The target is a bifunctional inhibitor/plant lipid transfer protein/seed storage helical domain-containing protein from Lactuca.

Target sequence: MNVPYVYGIAMILFGTLLLVKTQGGITSLYCDIEKLIPCLQYGDPAVRPPSRDSECCINIREQEPCLCMFWRDPEFQEEFDTPGALRVARFCRITLPNAAICG

Starting nanobody, numbered sequentially along the chain: QVQLQESGGGLVQAGGSLRLSCAASGSIADVSSATWYRQAPGKQREWVATMLRSGATGYASSVEGRFTLSRDNAKNTVYLQMNSLKPEDTAVYYCNLNKEGVKYWGQGTQVTVSS

A model of the two together, with the target as the first chain:
Amino acid sequence: MNVPYVYGIAMILFGTLLLVKTQGGITSLYCDIEKLIPCLQYGDPAVRPPSRDSECCINIREQEPCLCMFWRDPEFQEEFDTPGALRVARFCRITLPNAAICG
Amino acid sequence: QVQLQESGGGLVQAGGSLRLSCAASGSIADVSSATWYRQAPGKQREWVATMLRSGATGYASSVEGRFTLSRDNAKNTVYLQMNSLKPEDTAVYYCNLNKEGVKYWGQGTQVTVSS
Repeated sequence: MNVPYVYGIAMILFGTLLLVKTQGGITSLYCDIEKLIPCLQYGDPAVRPPSRDSECCINIREQEPCLCMFWRDPEFQEEFDTPGALRVARFCRITLPNAAICG
Repeated sequence: QVQLQESGGGLVQAGGSLRLSCAASGSIADVSSATWYRQAPGKQREWVATMLRSGATGYASSVEGRFTLSRDNAKNTVYLQMNSLKPEDTAVYYCNLNKEGVKYWGQGTQVTVSS
């Protein structure tokens, strides 16, 4: 039994369904916008940029496959078109969602 | 064109509570995020907490469990309830709102926590 299989079974048993990385895709049940809230701090240029080991960078890298789903939600779309979002993308080395990518 | 006014700061003993208010001159119903920052003398400004339009919240680890964000759209006001205050919470607290891609800032309110 490999690790991805064990994770999937364990998460179902606790009443939460988490996205298990498998060949073929990732489901929306793993996606959690609240993980990205610490990244909003970088909208203020007086705050130090995120380090690679910051909560923001760790979480946005984990959530990177979900960013298009978040971008399509009108509640969150404005936050991706900001100087702070560009700063996060640069320092965390992720690609921001946009219409060309998320179509 | 949105003006923000923070209030509710002051001097309080360690272990005490304060509620900060961020009153906006216009509607906050369409604000995408509301954020509190703080800055102590000689230190860089640091993030305290953010609330999204959905009501989802996030907190800096140094304040989680002690501080609570809320808002009242009818009063165009965002609140920061600060409980179990510590001397290291002493700072000027700033409110920031993101409305239609534009960030608006207040002038700050001083919080001083004595030991």

All structures and outcomes here come from computational prediction, and none has been measured in an experiment.

The first step is p.Leu52Val/p.Ala56Leu in the binder's CDR2, where Leu52 rests against target Ile37 and Phe76, and Ala56 against target Glu34. The pair is predicted to be deleterious. No reliable complex emerges, so crowding by the larger residue at 56 is only a guess. The starting nanobody remains the working design.

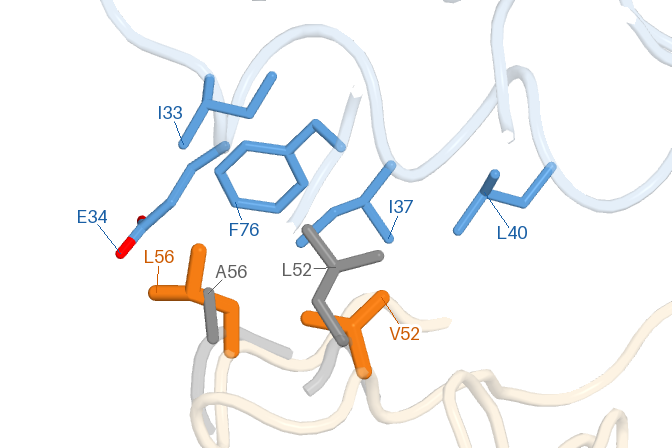
The p.Leu52Val/p.Ala56Leu sites near target Glu34, Ile37 and Phe76, with old side chains gray, new ones orange and target residues blue. Dashes in these pictures mark polar contacts in a single prediction; the description keeps to bonds found in a majority of the models.

In p.Ser33Pro/p.Asn98Tyr, a CDR1 serine and a CDR3 asparagine are replaced, both hydrogen-bonded to target Glu79. The variant is predicted to bind worse. Its placement is uncertain, but proline lacks a donor and tyrosine is much longer than asparagine, so both bonds may suffer.

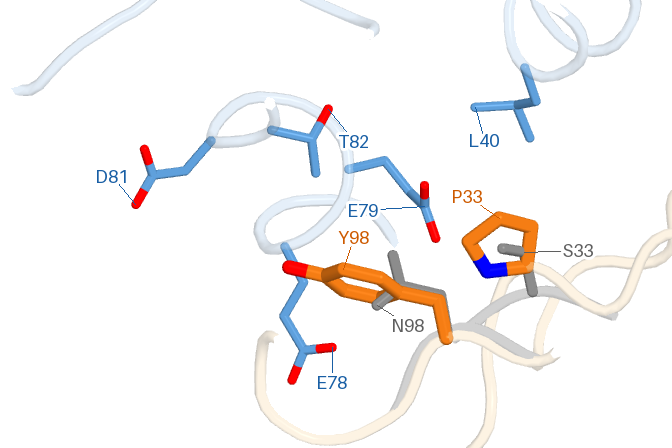
The p.Ser33Pro/p.Asn98Tyr variant laid onto the earlier pose, near target Glu78 and Glu79.

Next comes p.Ser32Ile/p.Leu52Ala. Ser32 in CDR1 hydrogen-bonds to target Glu78 and Glu79, while Leu52 covers target Ile37 and Phe76. Predicted binding is far worse, with no dependable docking. Plausibly the acids lose a polar partner while the hydrophobic patch loses its cover.

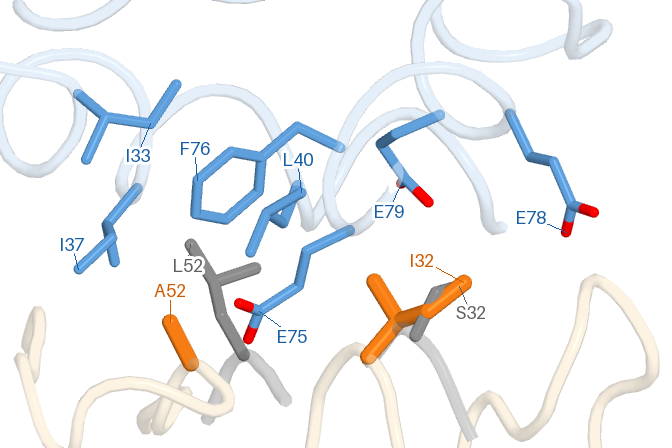
The p.Ser32Ile/p.Leu52Ala sites with target Ile37, Phe76, Glu78 and Glu79.

With p.Ser32Arg/p.Gly58Tyr, the same serine changes along with a CDR2 glycine that grazes target Ile37. This is predicted to be strongly deleterious, and the binding mode is unresolved. Arginine should suit nearby acids, which casts suspicion on the bulky tyrosine.

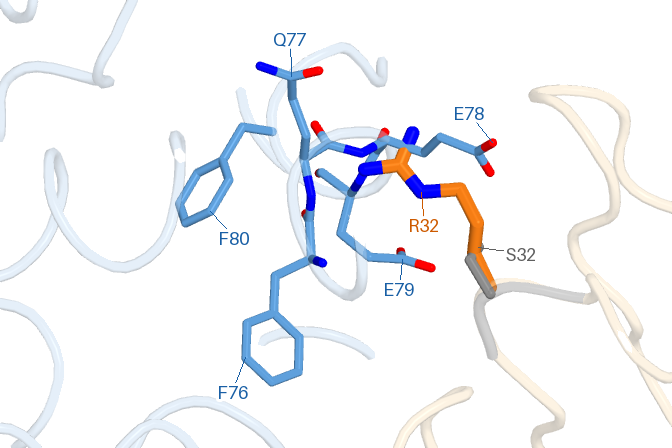
The p.Ser32Arg mutation overlaid on the earlier pose, beside target Glu78 and Glu79.

The step p.Ser54Asn/p.Gly58Tyr pairs that tyrosine with a change at Ser54, whose backbone hydrogen-bonds to target Glu75. It too is predicted to bind far worse and cannot be placed reliably. The shared tyrosine suggests there is little room at 58.

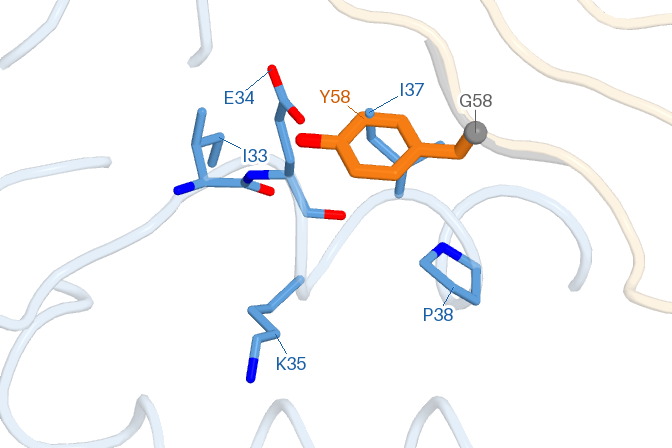
The p.Gly58Tyr mutation overlaid on the earlier pose, near target Glu34, Ile37 and Pro38.

In p.Leu52Phe/p.Arg53Ser, the leucine on target Ile37 and Phe76 changes together with Arg53, which lies against target Glu75 and forms a salt bridge with Glu78. The prediction is strongly deleterious. Without a trustworthy complex, likely explanations are an oversized ring and a lost positive charge facing acids.

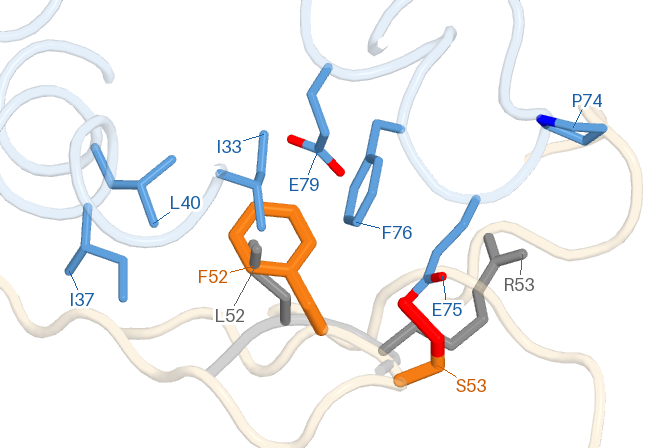
The p.Leu52Phe/p.Arg53Ser sites with target Ile37, Glu75 and Phe76.

Then p.Ser32Lys/p.Tyr59Asn replaces the serine bonded to target Glu78 and Glu79, plus a CDR2 tyrosine with no consistent target contact. The pair is predicted to be beneficial and becomes the working design. Lys32 forms a salt bridge with target Glu78, while Asn59 finds no stable partner. The new charge pairing probably helps, though neither mutation is tested alone. The gain comes despite binder Ser33, Thr50 and Leu52 losing contact with target Glu79, Leu40 and Phe76, respectively.

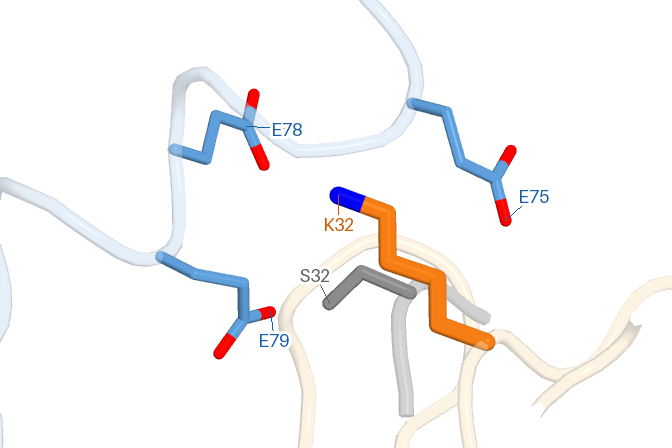
The p.Ser32Lys mutation among target Glu75, Glu78 and Glu79.

On this background, p.Arg53Tyr/p.Ala56Phe alters the arginine, now salt-bridged to target Glu75, and the alanine against target Glu34. The variant is predicted to bind far worse, with no settled orientation. Aromatic rings cannot replace the charge pairing and may crowd this acidic surface.

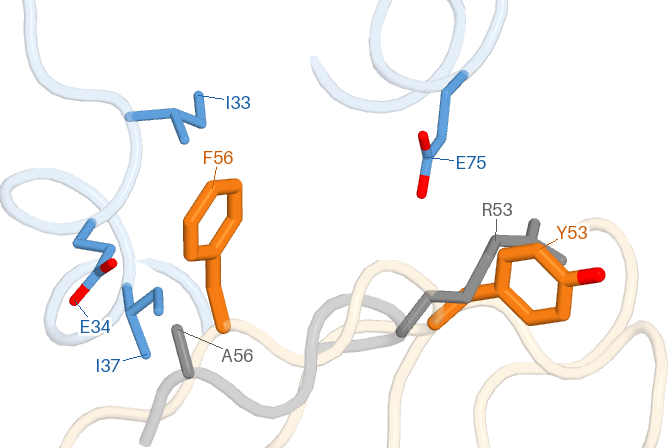
The p.Arg53Tyr/p.Ala56Phe sites with target Glu34 and Glu75.

The step p.Thr57Ile/p.Glu100Arg changes two peripheral residues: Thr57 in CDR2 brushes target Ile37, and Glu100 in CDR3 just reaches target Glu78. It is predicted to be neutral and is not kept. Ile57 stays marginal, Arg100 has no lasting contact, and binder Gln44 loses its packing against target Arg48. Positive charge without a partner apparently adds little.

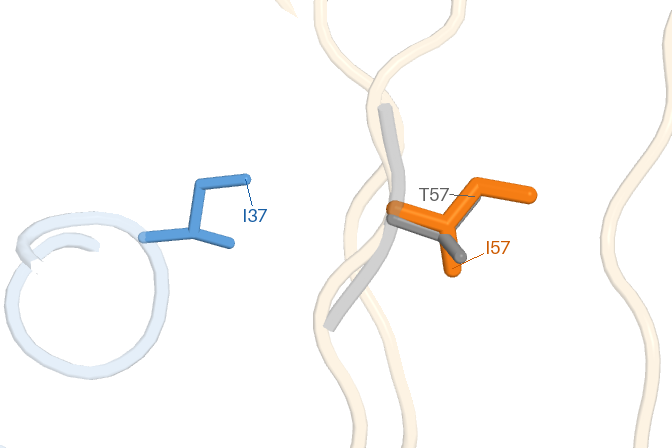
The p.Thr57Ile mutation beside target Ile37.

In p.Leu52Val/p.Thr57Ile, two earlier mutations meet around target Ile37, which Leu52 presses against and Thr57 skims. The result is predicted to bind better, and both are carried forward. Their own contacts are much as before, but binder Lys32 gains a salt bridge to target Glu79, and binder Ser54 a hydrogen bond to target Glu34. Perhaps the loops settle differently around the shorter valine. In hindsight, Leu56 looks the likelier liability in the first step.

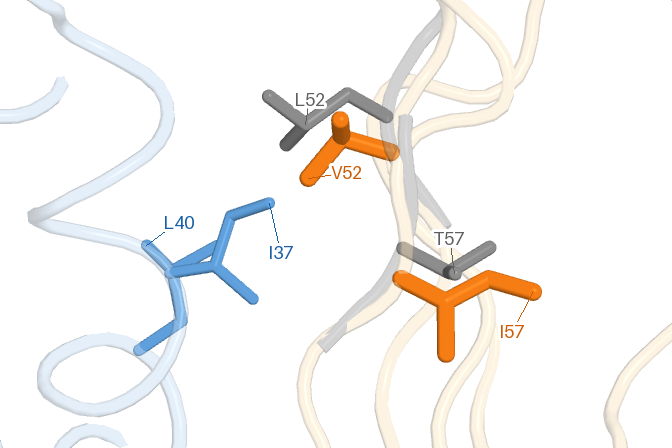
The p.Leu52Val/p.Thr57Ile sites with target Ile37 and Leu40.

Next, p.Val52Ser/p.Asn59Asp changes the valine on target Ile37 and the asparagine, which now lightly touches target Glu55. A strongly deleterious effect is predicted, with no credible complex. Serine probably gives up hydrophobic packing, and aspartate may repel the glutamate.

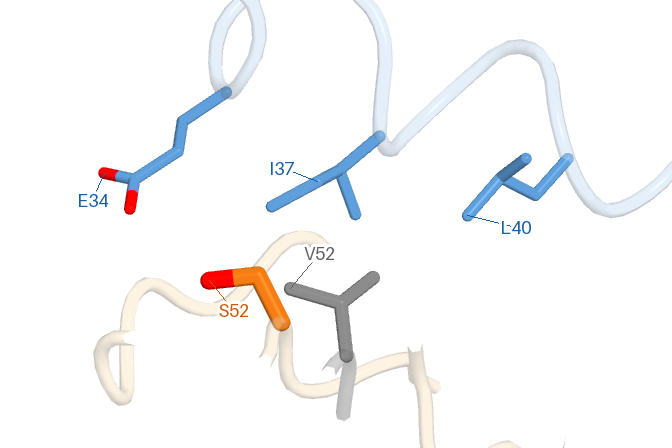
The p.Val52Ser mutation near target Ile37 and Leu40.

Both CDR2 residues in p.Thr50Ala/p.Gly58Asn face target Ile37, Thr50 closely and Gly58 glancingly. This variant is predicted to bind far worse, and its docking is uncertain. It may lose packing at 50 while adding unwelcome bulk at 58.

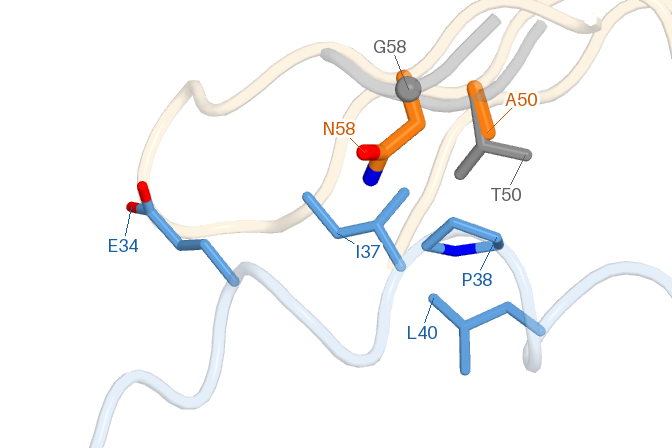
The p.Thr50Ala/p.Gly58Asn variant laid onto the earlier pose, near target Ile37 and Leu40.

With p.Ala56Ser/p.Lys103Leu, the alanine on target Glu34 changes alongside a CDR3 lysine that hydrogen-bonds to the backbone of target Gly43. Predicted binding falls sharply, leaving no clear arrangement. Leucine's side chain cannot make that bond, though a hydroxyl at 56 may also cost something.

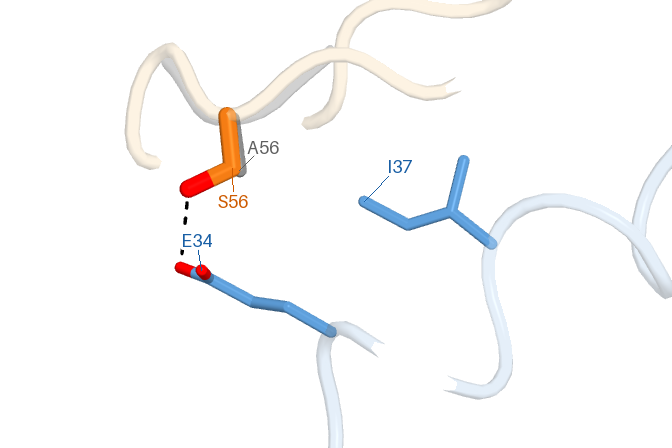
The p.Ala56Ser mutation beside target Glu34 and Ile37.

The step p.Ala56Ile/p.Gly58Ser enlarges two small residues along the target helix bearing Glu34 and Ile37. It is predicted to be strongly deleterious. No dependable structure shows why, but close approach may need small side chains here, or glycine's backbone flexibility.

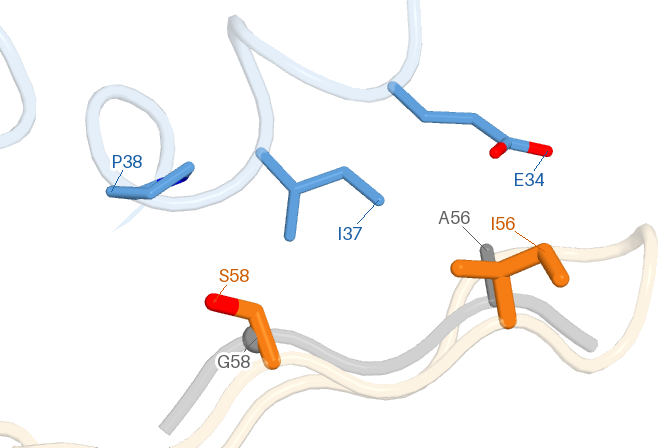
The p.Ala56Ile/p.Gly58Ser sites with target Glu34, Ile37 and Pro38.

Then p.Thr50Met/p.Gly58Phe puts larger hydrophobic groups at two positions facing target Ile37. The variant is predicted to bind far worse and finds no convincing fit. The chemistry suits isoleucine, so size is the likelier problem.

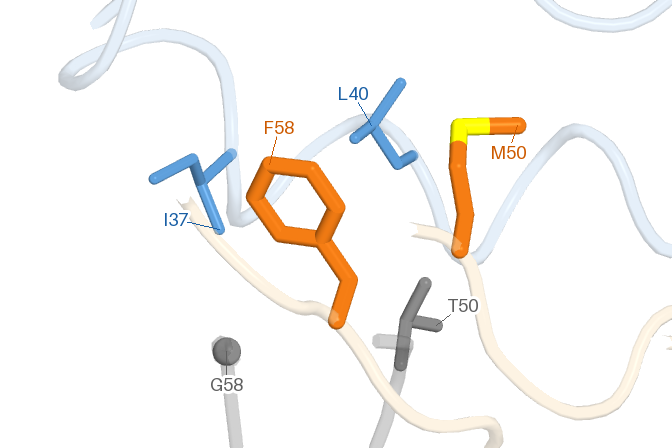
The p.Thr50Met/p.Gly58Phe sites with target Ile37 and Leu40.

In p.Arg53Gln/p.Asn98Leu, the arginine paired with target Glu75 changes along with Asn98, now only fleetingly against target Glu79. The pair is predicted to be strongly deleterious, with the complex poorly defined. Glutamine cannot form the salt bridge, and leucine is probably a poor neighbor for a carboxylate.

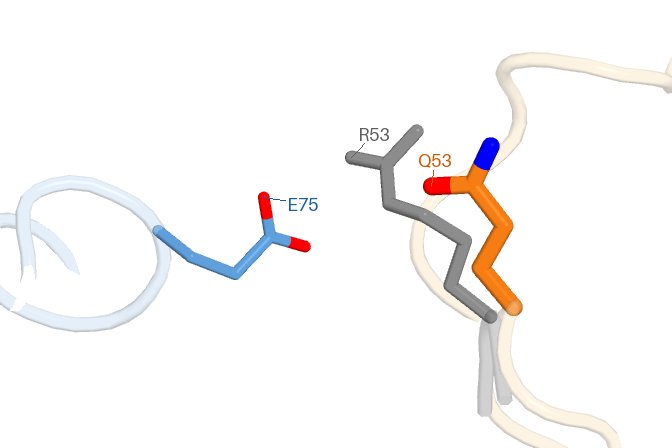
The p.Arg53Gln mutation overlaid on the earlier pose, beside target Glu75.

The step p.Arg53Trp/p.Ala56Ile revisits the partners of target Glu75 and Glu34. Binding is predicted to be far worse. Trp53 only grazes Glu75, and the salt bridge is gone. Ile56 contacts target Glu34 and Ile37, but binder Thr50 leaves Ile37 and binder Ser54 loses its bond to Glu34. Extra packing at one spot seems to come at its neighbors' expense.

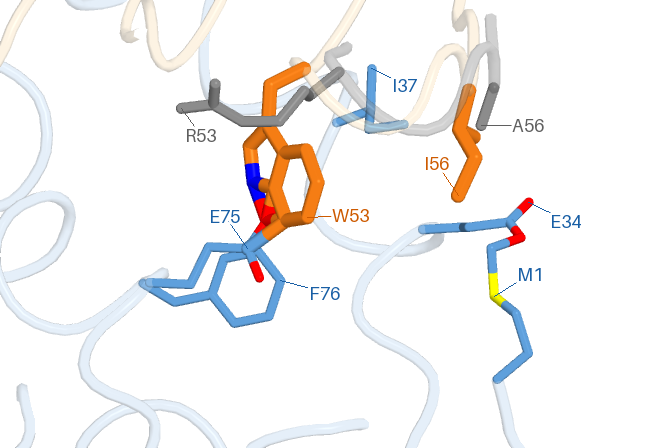
The p.Arg53Trp/p.Ala56Ile sites with target Glu34, Ile37 and Glu75.

Next, p.Thr50Ser/p.Val52Ile shrinks one residue lying against target Ile37 and enlarges another. This is predicted to be beneficial and becomes the working design. Ile52 stays on Ile37, while Ser50 now meets target Leu40. Binder Lys32 gains a hydrogen bond to the backbone of target Glu75, although binder Ser54 loses its bond to target Glu34. The two volume changes may complement each other, and neither can be credited alone.

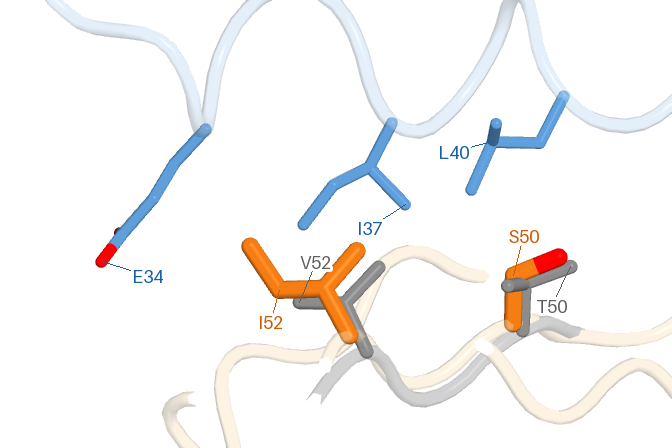
The p.Thr50Ser/p.Val52Ile sites with target Glu34, Ile37 and Leu40.

With p.Ser50Gly/p.Ile57Val, the serine on target Leu40 and the isoleucine skimming target Ile37 are both trimmed. The variant is predicted to bind far worse and has no reliable placement. Glycine may sacrifice the Leu40 contact and loosen the backbone, though the valine could contribute.

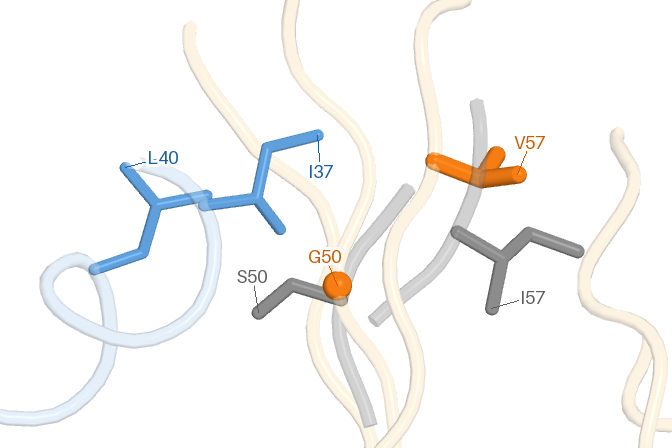
The p.Ser50Gly/p.Ile57Val sites with target Ile37 and Leu40.

The best design overall carries p.Ser32Lys/p.Thr50Ser/p.Leu52Ile/p.Thr57Ile/p.Tyr59Asn. It is predicted to bind far better than the start, with a confidently modelled interface.

Final sequence: QVQLQESGGGLVQAGGSLRLSCAASGSIADVKSATWYRQAPGKQREWVASMIRSGAIGNASSVEGRFTLSRDNAKNTVYLQMNSLKPEDTAVYYCNLNKEGVKYWGQGTQVTVSS

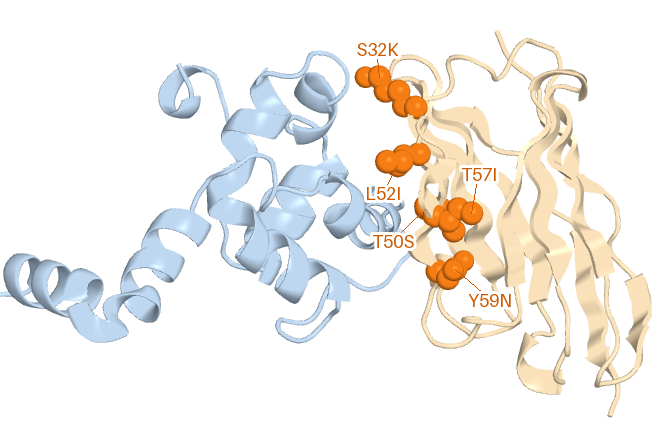
The whole final complex, with the target pale blue, the binder pale orange and side chains that differ from the start as orange spheres.

Against this target, the predictions favor positive and polar partners for its acidic Glu75, Glu78 and Glu79 cluster: binder Lys32 and Arg53 for salt bridges, and Asn98 for a hydrogen bond. Over target Ile37 and Leu40, they favor a medium aliphatic residue at binder position 52 and serine or threonine at 50, with Ile52 and Ser50 the best pairing seen. The binder's framework, never mutated, carries the rest: Tyr37, Trp47 and Trp105 cover target Pro38, Gln41, Asp44 and Val47, binder Arg45 pairs with target Asp44, and binder Gln44 lies against target Arg48.

The predictions disfavor replacing binder Arg53 or Asn98, enlarging Ala56 or Gly58, and making position 52 tiny, polar or aromatic. Because every mutation comes paired with another, these preferences are inferences, but together they point to a compact CDR2 against the target's helix, with positive charge placed where it can reach an acid.